Student: The target is phosphopantetheinyl transferase from Flavobacterium.

Target sequence: MIGNDLVDLATAAKESNWRRKGYLGKIFTDSEQSYIKNSVLQETAVWVLWSMKEAAYKIWNRKSGIRSFNPKSFQCDVARMNQSAASGTIRVGGTFYLSDTQINSEFVHTVCRIADCRKPLFVTIVKHESDIERRNDLTRDMNGILRVAGVPGALISKSHHGGYCSYLSTFKMI

Starting minibinder: QQELSGAYRQARIIRDTLESLRRNGGSPEVREALLEAASSFERALRDDDDEDSRRARDLLEETRREFARQ

Structure prediction before any mutation:
């Protein structure tokens, strides 16, 4: 079980005023807000934490069938962070998800997986979804979720925001 | 395309999170739940004999010993 979330930083800055009073309190727990406040890179911390919640929600939703998203129920710990990467965990009830985040000047991209997902994962980020979705072995199921034919147990997760598309897979995409 | 390696990376994240909780005064309940997740992951790896899985099991065992002493 895998999930991802991409945040185009320029687009996020236009769509969201995270500094607005009350914004952080709707999304983040007290400990997460303290983490943001104490971070050298506060805006990056906001999007790292947000993308952790979104990526974990993808796994949780597909596993539970529950479609309602309460961001505070996805309790994050950012264990490490620097200018190019972060890693951590997300707790939902009694379950932990593990996260890896790529950070650069253009985007934040978080990968989540359940603890027993032992296989290597592959990340492919492109500007145009046609660079990937022209593949004849990719289809969408009745819920719009990308599927790959001919590889038993293979998983793929897509995220798109602003000018970027990301694909997380259990197989080499290219 | 970027590859994210499997078991050892996951074990490292679990250990790094436990270190973060110890450093920041995280709740005993969260620490205990994460140690249980680490034990579950160690058990899931027991029949995997590749180098990555062996490194992961070693790290998880060391982590259990270090953090369960509380």
């Amino acid at each position: 079980m895998i999930g991802n979330d991409l945040v185009d930083l320029a687009t996020a800055a236009k769509e969201s005023n995270w500094r607005r009073k009350g914004y952080l309190g709707k999304i983040f727990t007290d400990s997460e807000q303290s983490y943001i406040k104490n971070s050298v890179l506060q805006e990056t911390a906001v999007w790292v934490l947000w993308s952790m919640k979104e990526a974990a929600y993808k796994i949780w939703n597909r596993k539970s069938g529950i479609r309602s998203f309460n961001p505070k129920s996805f309790q994050c710990d950012v264990a490490r962070m620097n200018q190019s990467a972060a890693s951590g965990t997300i707790r939902v009830g009694g379950t932990f998800y593990l996260s890896d985040t790529q950070i650069n000047s253009e985007f934040v991209h978080t990968v989540c997986r359940i603890a027993d997902c032992r296989k290597p994962l592959f990340v492919t980020i492109v500007k145009h979804e046609s660079d990937i979705e022209r593949r004849n072995d990719l289809t969408r199921d009745m819920n719009g979720i990308l599927r790959v034919a001919g590889v038993p147990g293979a998983l793929i997760s897509k995220s798109h925001h602003g000018g970027y598309c990301s694909y997380l897979s259990t197989f080499k995409m290219i | 395309q970027q590859e994210l390696s499997g078991a050892y990376r996951q074990a490292r994240i679990i250990r790094d999170t436990l270190e973060s909780l110890r450093r920041n005064g995280g709740s005993p309940e969260v620490r205990e739940a994460l140690l249980e997740a680490a034990s579950s992951f160690e058990r899931a790896l027991r029949d995997d004999d590749d180098e990555d899985s062996r490194r992961a099991r070693d790290l998880l065992e060391e982590t259990r010993r270090e953090f369960a002493r509380q």

Tutor: All the structures and binding effects we discuss are computed by a prediction model, and none is measured in a laboratory.

Student: What happens when the first round changes the binder's serine 5 to valine?

Tutor: Predicted affinity falls sharply. Ser5 sits in a loop and hydrogen-bonds through its backbone to the target's Arg113, whereas the valine variant cannot be placed reliably. A branched side chain may suit that loop's shape poorly.

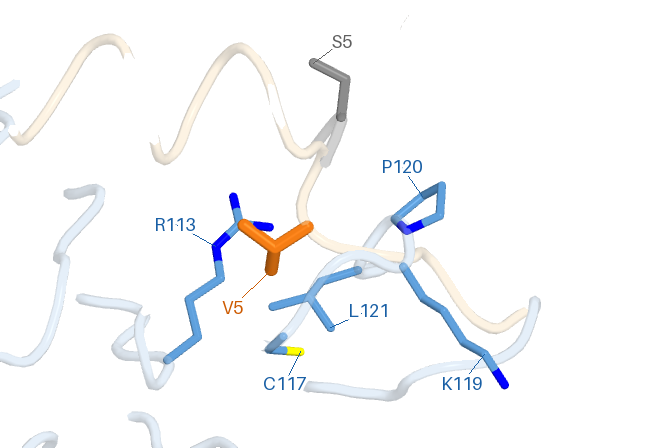
Serine 5 (gray) to valine (orange), overlaid on the earlier pose, with target residues including Arg113 and Leu121 in blue. Only one of the repeated predictions is pictured each time, with dashes for its possible hydrogen bonds; some don't hold up in repeat predictions, and the text doesn't count them.

Student: What about glutamine 10 to alanine, in the first helix?

Tutor: The calculation strongly favors it, making this the running best. Gln10 lay against the target's Leu98 and Arg113 and hydrogen-bonded to the backbone of Cys117; alanine only grazes Leu98 and Ala115. Some contacts farther along the helix disappear, but the binder's Ala7 gains a backbone hydrogen bond with the target's Arg118. The smaller residue may let the two backbones settle together.

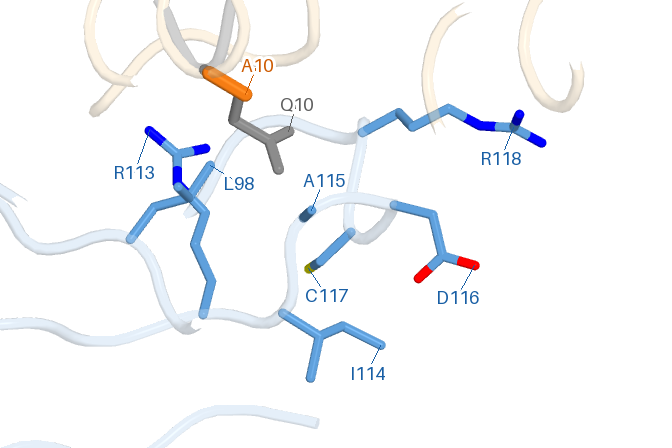
Glutamine 10 to alanine, with the target's Leu98 and Arg113 through Arg118.

Student: Keeping Ala10, how does threonine 17 to asparagine fare?

Tutor: It is heavily disfavored. Thr17, in the first helix, rests on the target's Thr89, and with asparagine no dependable binding arrangement emerges. Threonine's compact shape may matter against this strand.

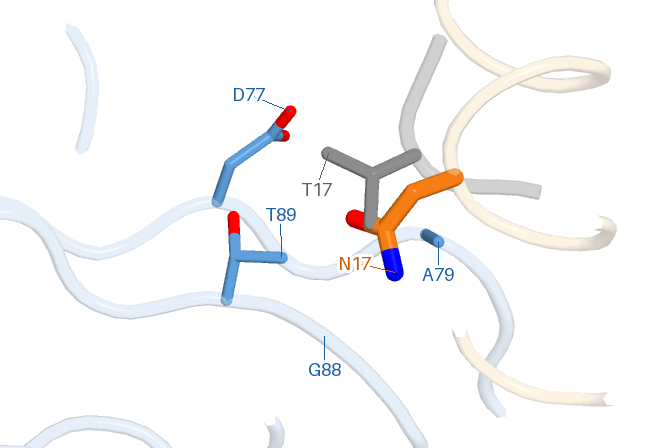
Threonine 17 to asparagine, near the target's Gly88 and Thr89.

Student: And alanine 33 to valine, in the second helix?

Tutor: Predicted affinity falls. Both residues lie against the target's Phe96, so the contacts do not explain the loss.

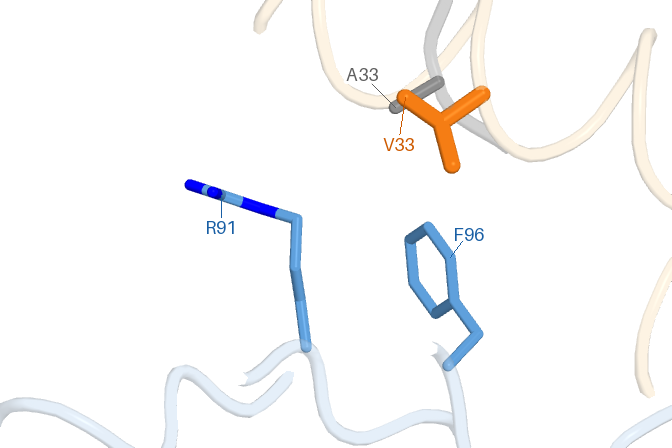
Alanine 33 to valine, beside the target's Arg91 and Phe96.

Student: Farther along that helix, what does leucine 45 to asparagine do?

Tutor: The substitution is disfavored. Either side chain meets the target's Arg118, and the first helix even gains contacts. Leucine may be the better partner for the hydrocarbon portion of that arginine.

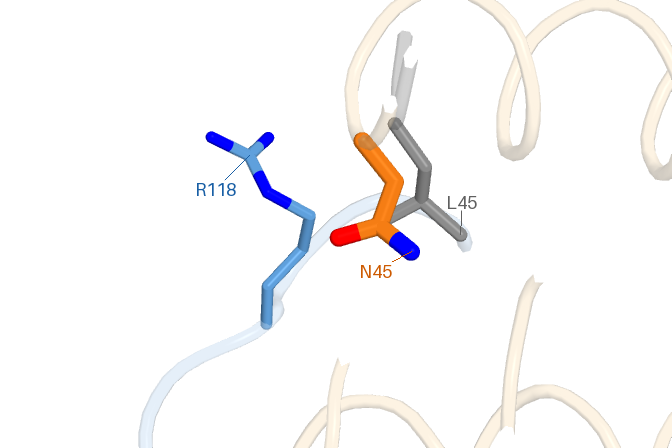
Leucine 45 to asparagine, with the target's Arg118.

Student: How about arginine 12 to glutamine, in the first helix?

Tutor: Predicted affinity is essentially unchanged, so Arg12 stays. It lies near the target's Arg80, another positive charge, while glutamine makes no lasting target contact. Removing that apparent repulsion brings no clear benefit, even with the binder's Ser20 regaining a hydrogen bond to the target's Asp77.

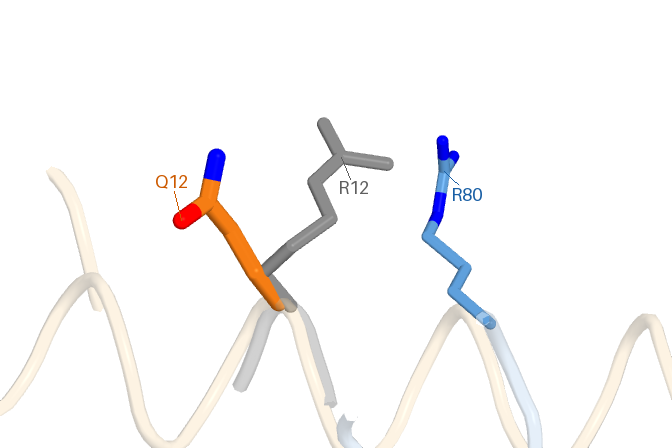
Arginine 12 to glutamine, with the target's Arg80.

Student: What comes of leucine 34 to alanine, in the second helix?

Tutor: Predicted affinity falls steeply. Leucine presses against the target's Phe96, which alanine hardly reaches. The binder's Ala37 picks up contact with the ring, but apparently cannot replace a large hydrophobic side chain.

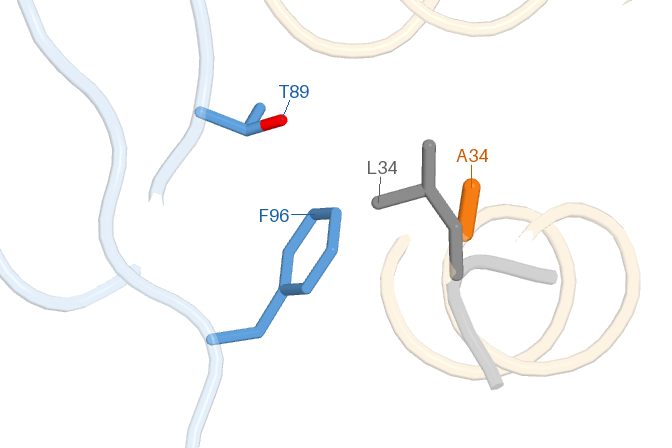
Leucine 34 to alanine, near the target's Thr89 and Phe96.

Student: And aspartate 52 to leucine, in the third helix?

Tutor: The calculation strongly disfavors it. Asp52 only brushes the target's Arg118, yet the leucine variant has no trustworthy placement. Losing a negative charge near that arginine could matter, though so slight a contact leaves the cause uncertain.

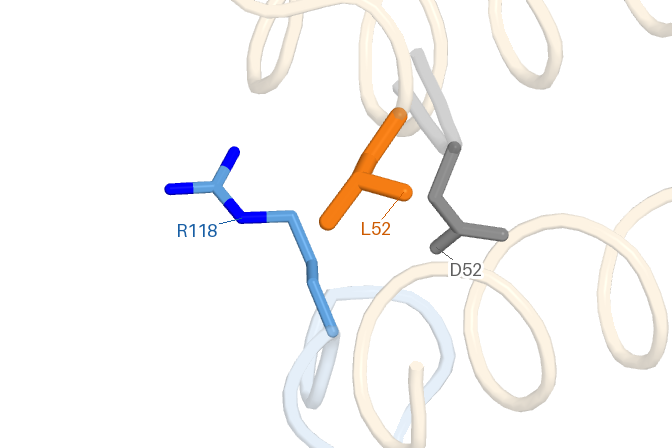
Aspartate 52 to leucine, overlaid on the earlier pose beside the target's Arg118.

Student: How does the round with valine 30 to phenylalanine turn out?

Tutor: Predicted affinity rises, and Phe30 joins Ala10 in the running best. From the second helix, valine touched the target's Phe96; phenylalanine reaches Thr89 and Arg91 too. Its broad ring plausibly covers this strand surface better. Other contacts shift as well: the binder's Arg9 now leans on the target's Asp100, while the binder's Ala33 leaves Phe96.

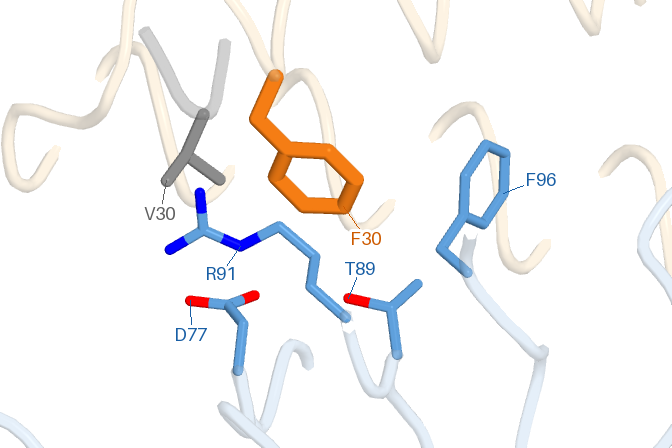
Valine 30 to phenylalanine, with the target's Thr89, Arg91 and Phe96.

Student: What if that position then goes from phenylalanine 30 to glutamate?

Tutor: That is disfavored, and Phe30 stays. Glutamate loses the target's Thr89 and only skims Arg91 and Phe96, forming no salt bridge with the arginine. Taken together, the three residues suggest that covering this patch matters more than offering an opposite charge.

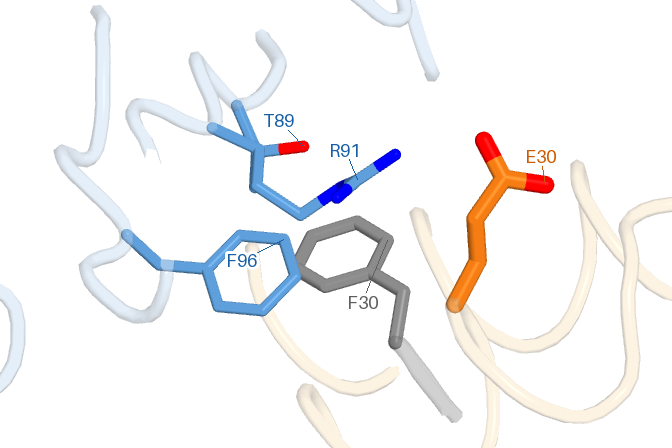
Phenylalanine 30 to glutamate, with the target's Thr89, Arg91 and Phe96.

Student: With Phe30 present, what does serine 5 to valine do?

Tutor: Predicted affinity again falls a long way. This time the complex can be modelled, and the loop's backbone hydrogen bond switches from the target's Arg113 to Leu121. The binder's Gln1 and Asp16 also lose their packing against the target's Ile174 and Arg80, respectively, suggesting that valine disturbs the fit beyond its own loop.

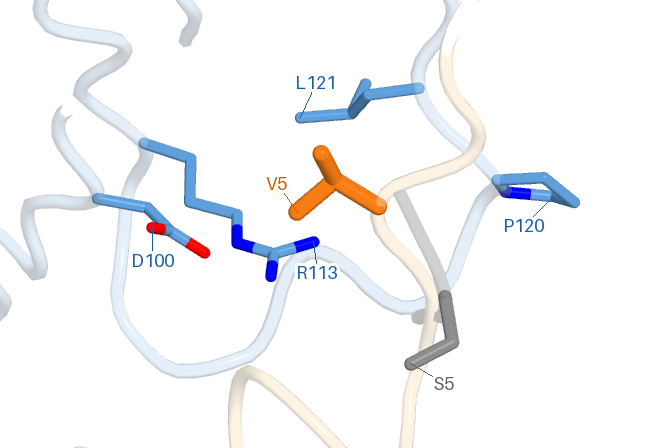
Serine 5 to valine, near the target's Arg113, Pro120 and Leu121.

Student: And threonine 17 to asparagine on this running best?

Tutor: It remains strongly disfavored. Asparagine keeps the contact with the target's Thr89, adds a hydrogen bond to it and reaches Gly88, while the binder's Ile13 loses its own contact with that glycine. The new bond may not repay the cost of burying a polar amide and unsettling a neighbor.

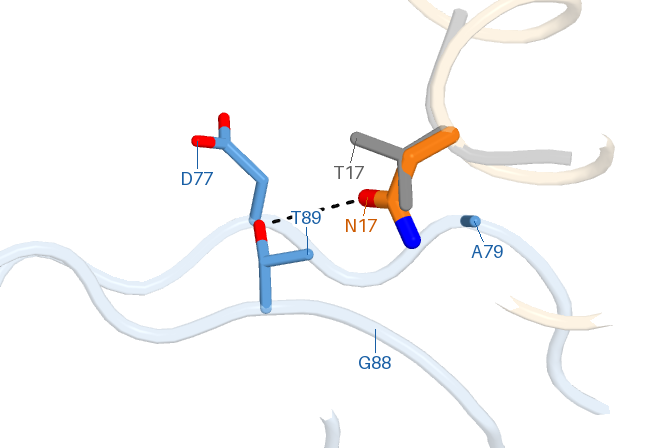
Threonine 17 to asparagine, among the target's Asp77, Ala79, Gly88 and Thr89.

Student: In the binder's strand, what about leucine 4 to lysine?

Tutor: There is a large fall in predicted affinity. Leu4 nestles among the target's Val111, Leu121 and Val123 and pairs its backbone with Leu121. Lysine loses all of this and merely grazes the target's Arg113. Its charge is probably unwelcome in that hydrophobic patch, weakening the strand pairing too.

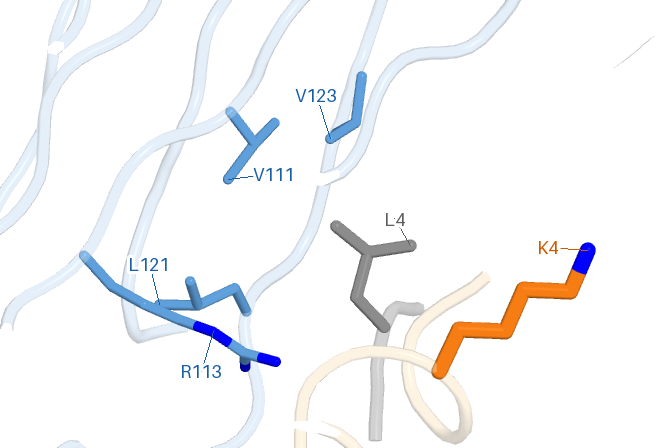
Leucine 4 to lysine, with the target's Val111, Arg113, Leu121 and Val123.

Student: How does isoleucine 13 to phenylalanine fare?

Tutor: It is disfavored by a wide margin. From the first helix, Ile13 fits against the target's Ser87, Gly88 and Leu98; with phenylalanine, the model finds no convincing complex. The ring is perhaps too bulky where helix and strands approach closely.

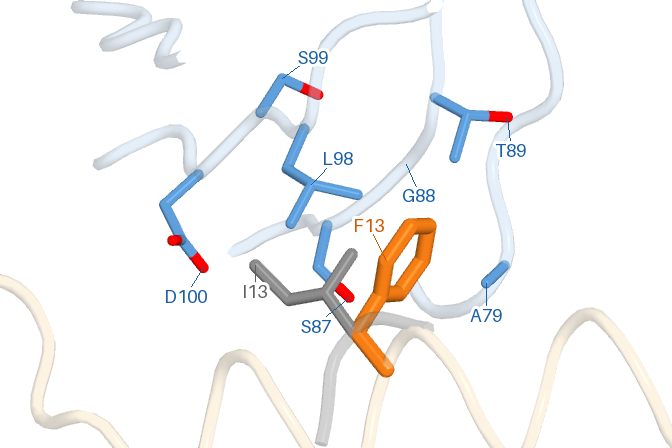
Isoleucine 13 to phenylalanine, near the target's Ser87, Gly88 and Leu98.

Student: And leucine 21 to valine, in the same helix?

Tutor: Predicted affinity falls. Leucine lightly touches the target's Asp77, while valine has no persistent target contact. The binder's Phe30 also loses the target's Thr89, so Leu21 may help position that ring.

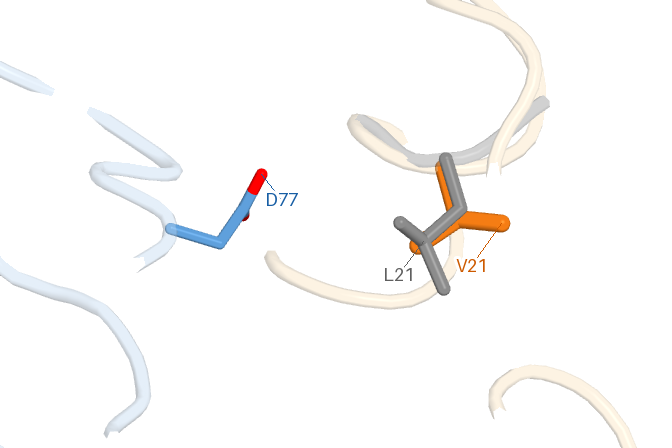
Leucine 21 to valine, with the target's Asp77.

Student: Which design comes out best overall?

Tutor: The one combining glutamine 10 to alanine with valine 30 to phenylalanine. Its predicted affinity is far above the starting design's, and its interface is modelled with confidence.

Final sequence: QQELSGAYRAARIIRDTLESLRRNGGSPEFREALLEAASSFERALRDDDDEDSRRARDLLEETRREFARQ

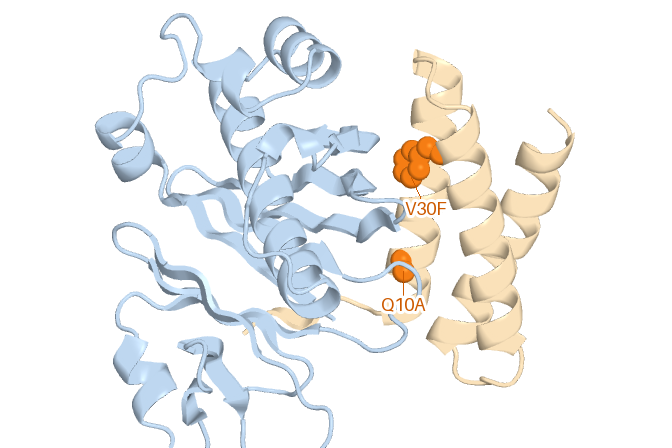
The final complex, with the target pale blue, the binder pale orange and its substituted side chains, Ala10 and Phe30, as orange spheres.

Student: So what does this target want from a binder?

Tutor: The predictions favor a short strand whose Gln2 and Leu4 pair with the backbone of the target's Val123 and Leu121, with a hydrophobic side chain at position 4 and serine following it. In the binder's first helix, they favor a small Ala10, with Ile13 and Thr17 fitted against the target's Ser87 to Thr89 stretch. In the second, aromatic Phe30 and hydrophobic Leu34 cover the target's Phe96.

Salt bridges surround these patches in the model: the binder's Arg9 meets the target's Asp100, the binder's Asp16 and Glu19 meet Arg80, and the binder's Asp48 meets Arg118, although no round tests these pairs directly.

The calculation favors keeping the binder's Leu21, Ala33, Leu45 and Asp52. It argues against lysine at 4, valine at 5, a bulky ring at 13, asparagine at 17, glutamate at 30 and shrinking 34 to alanine.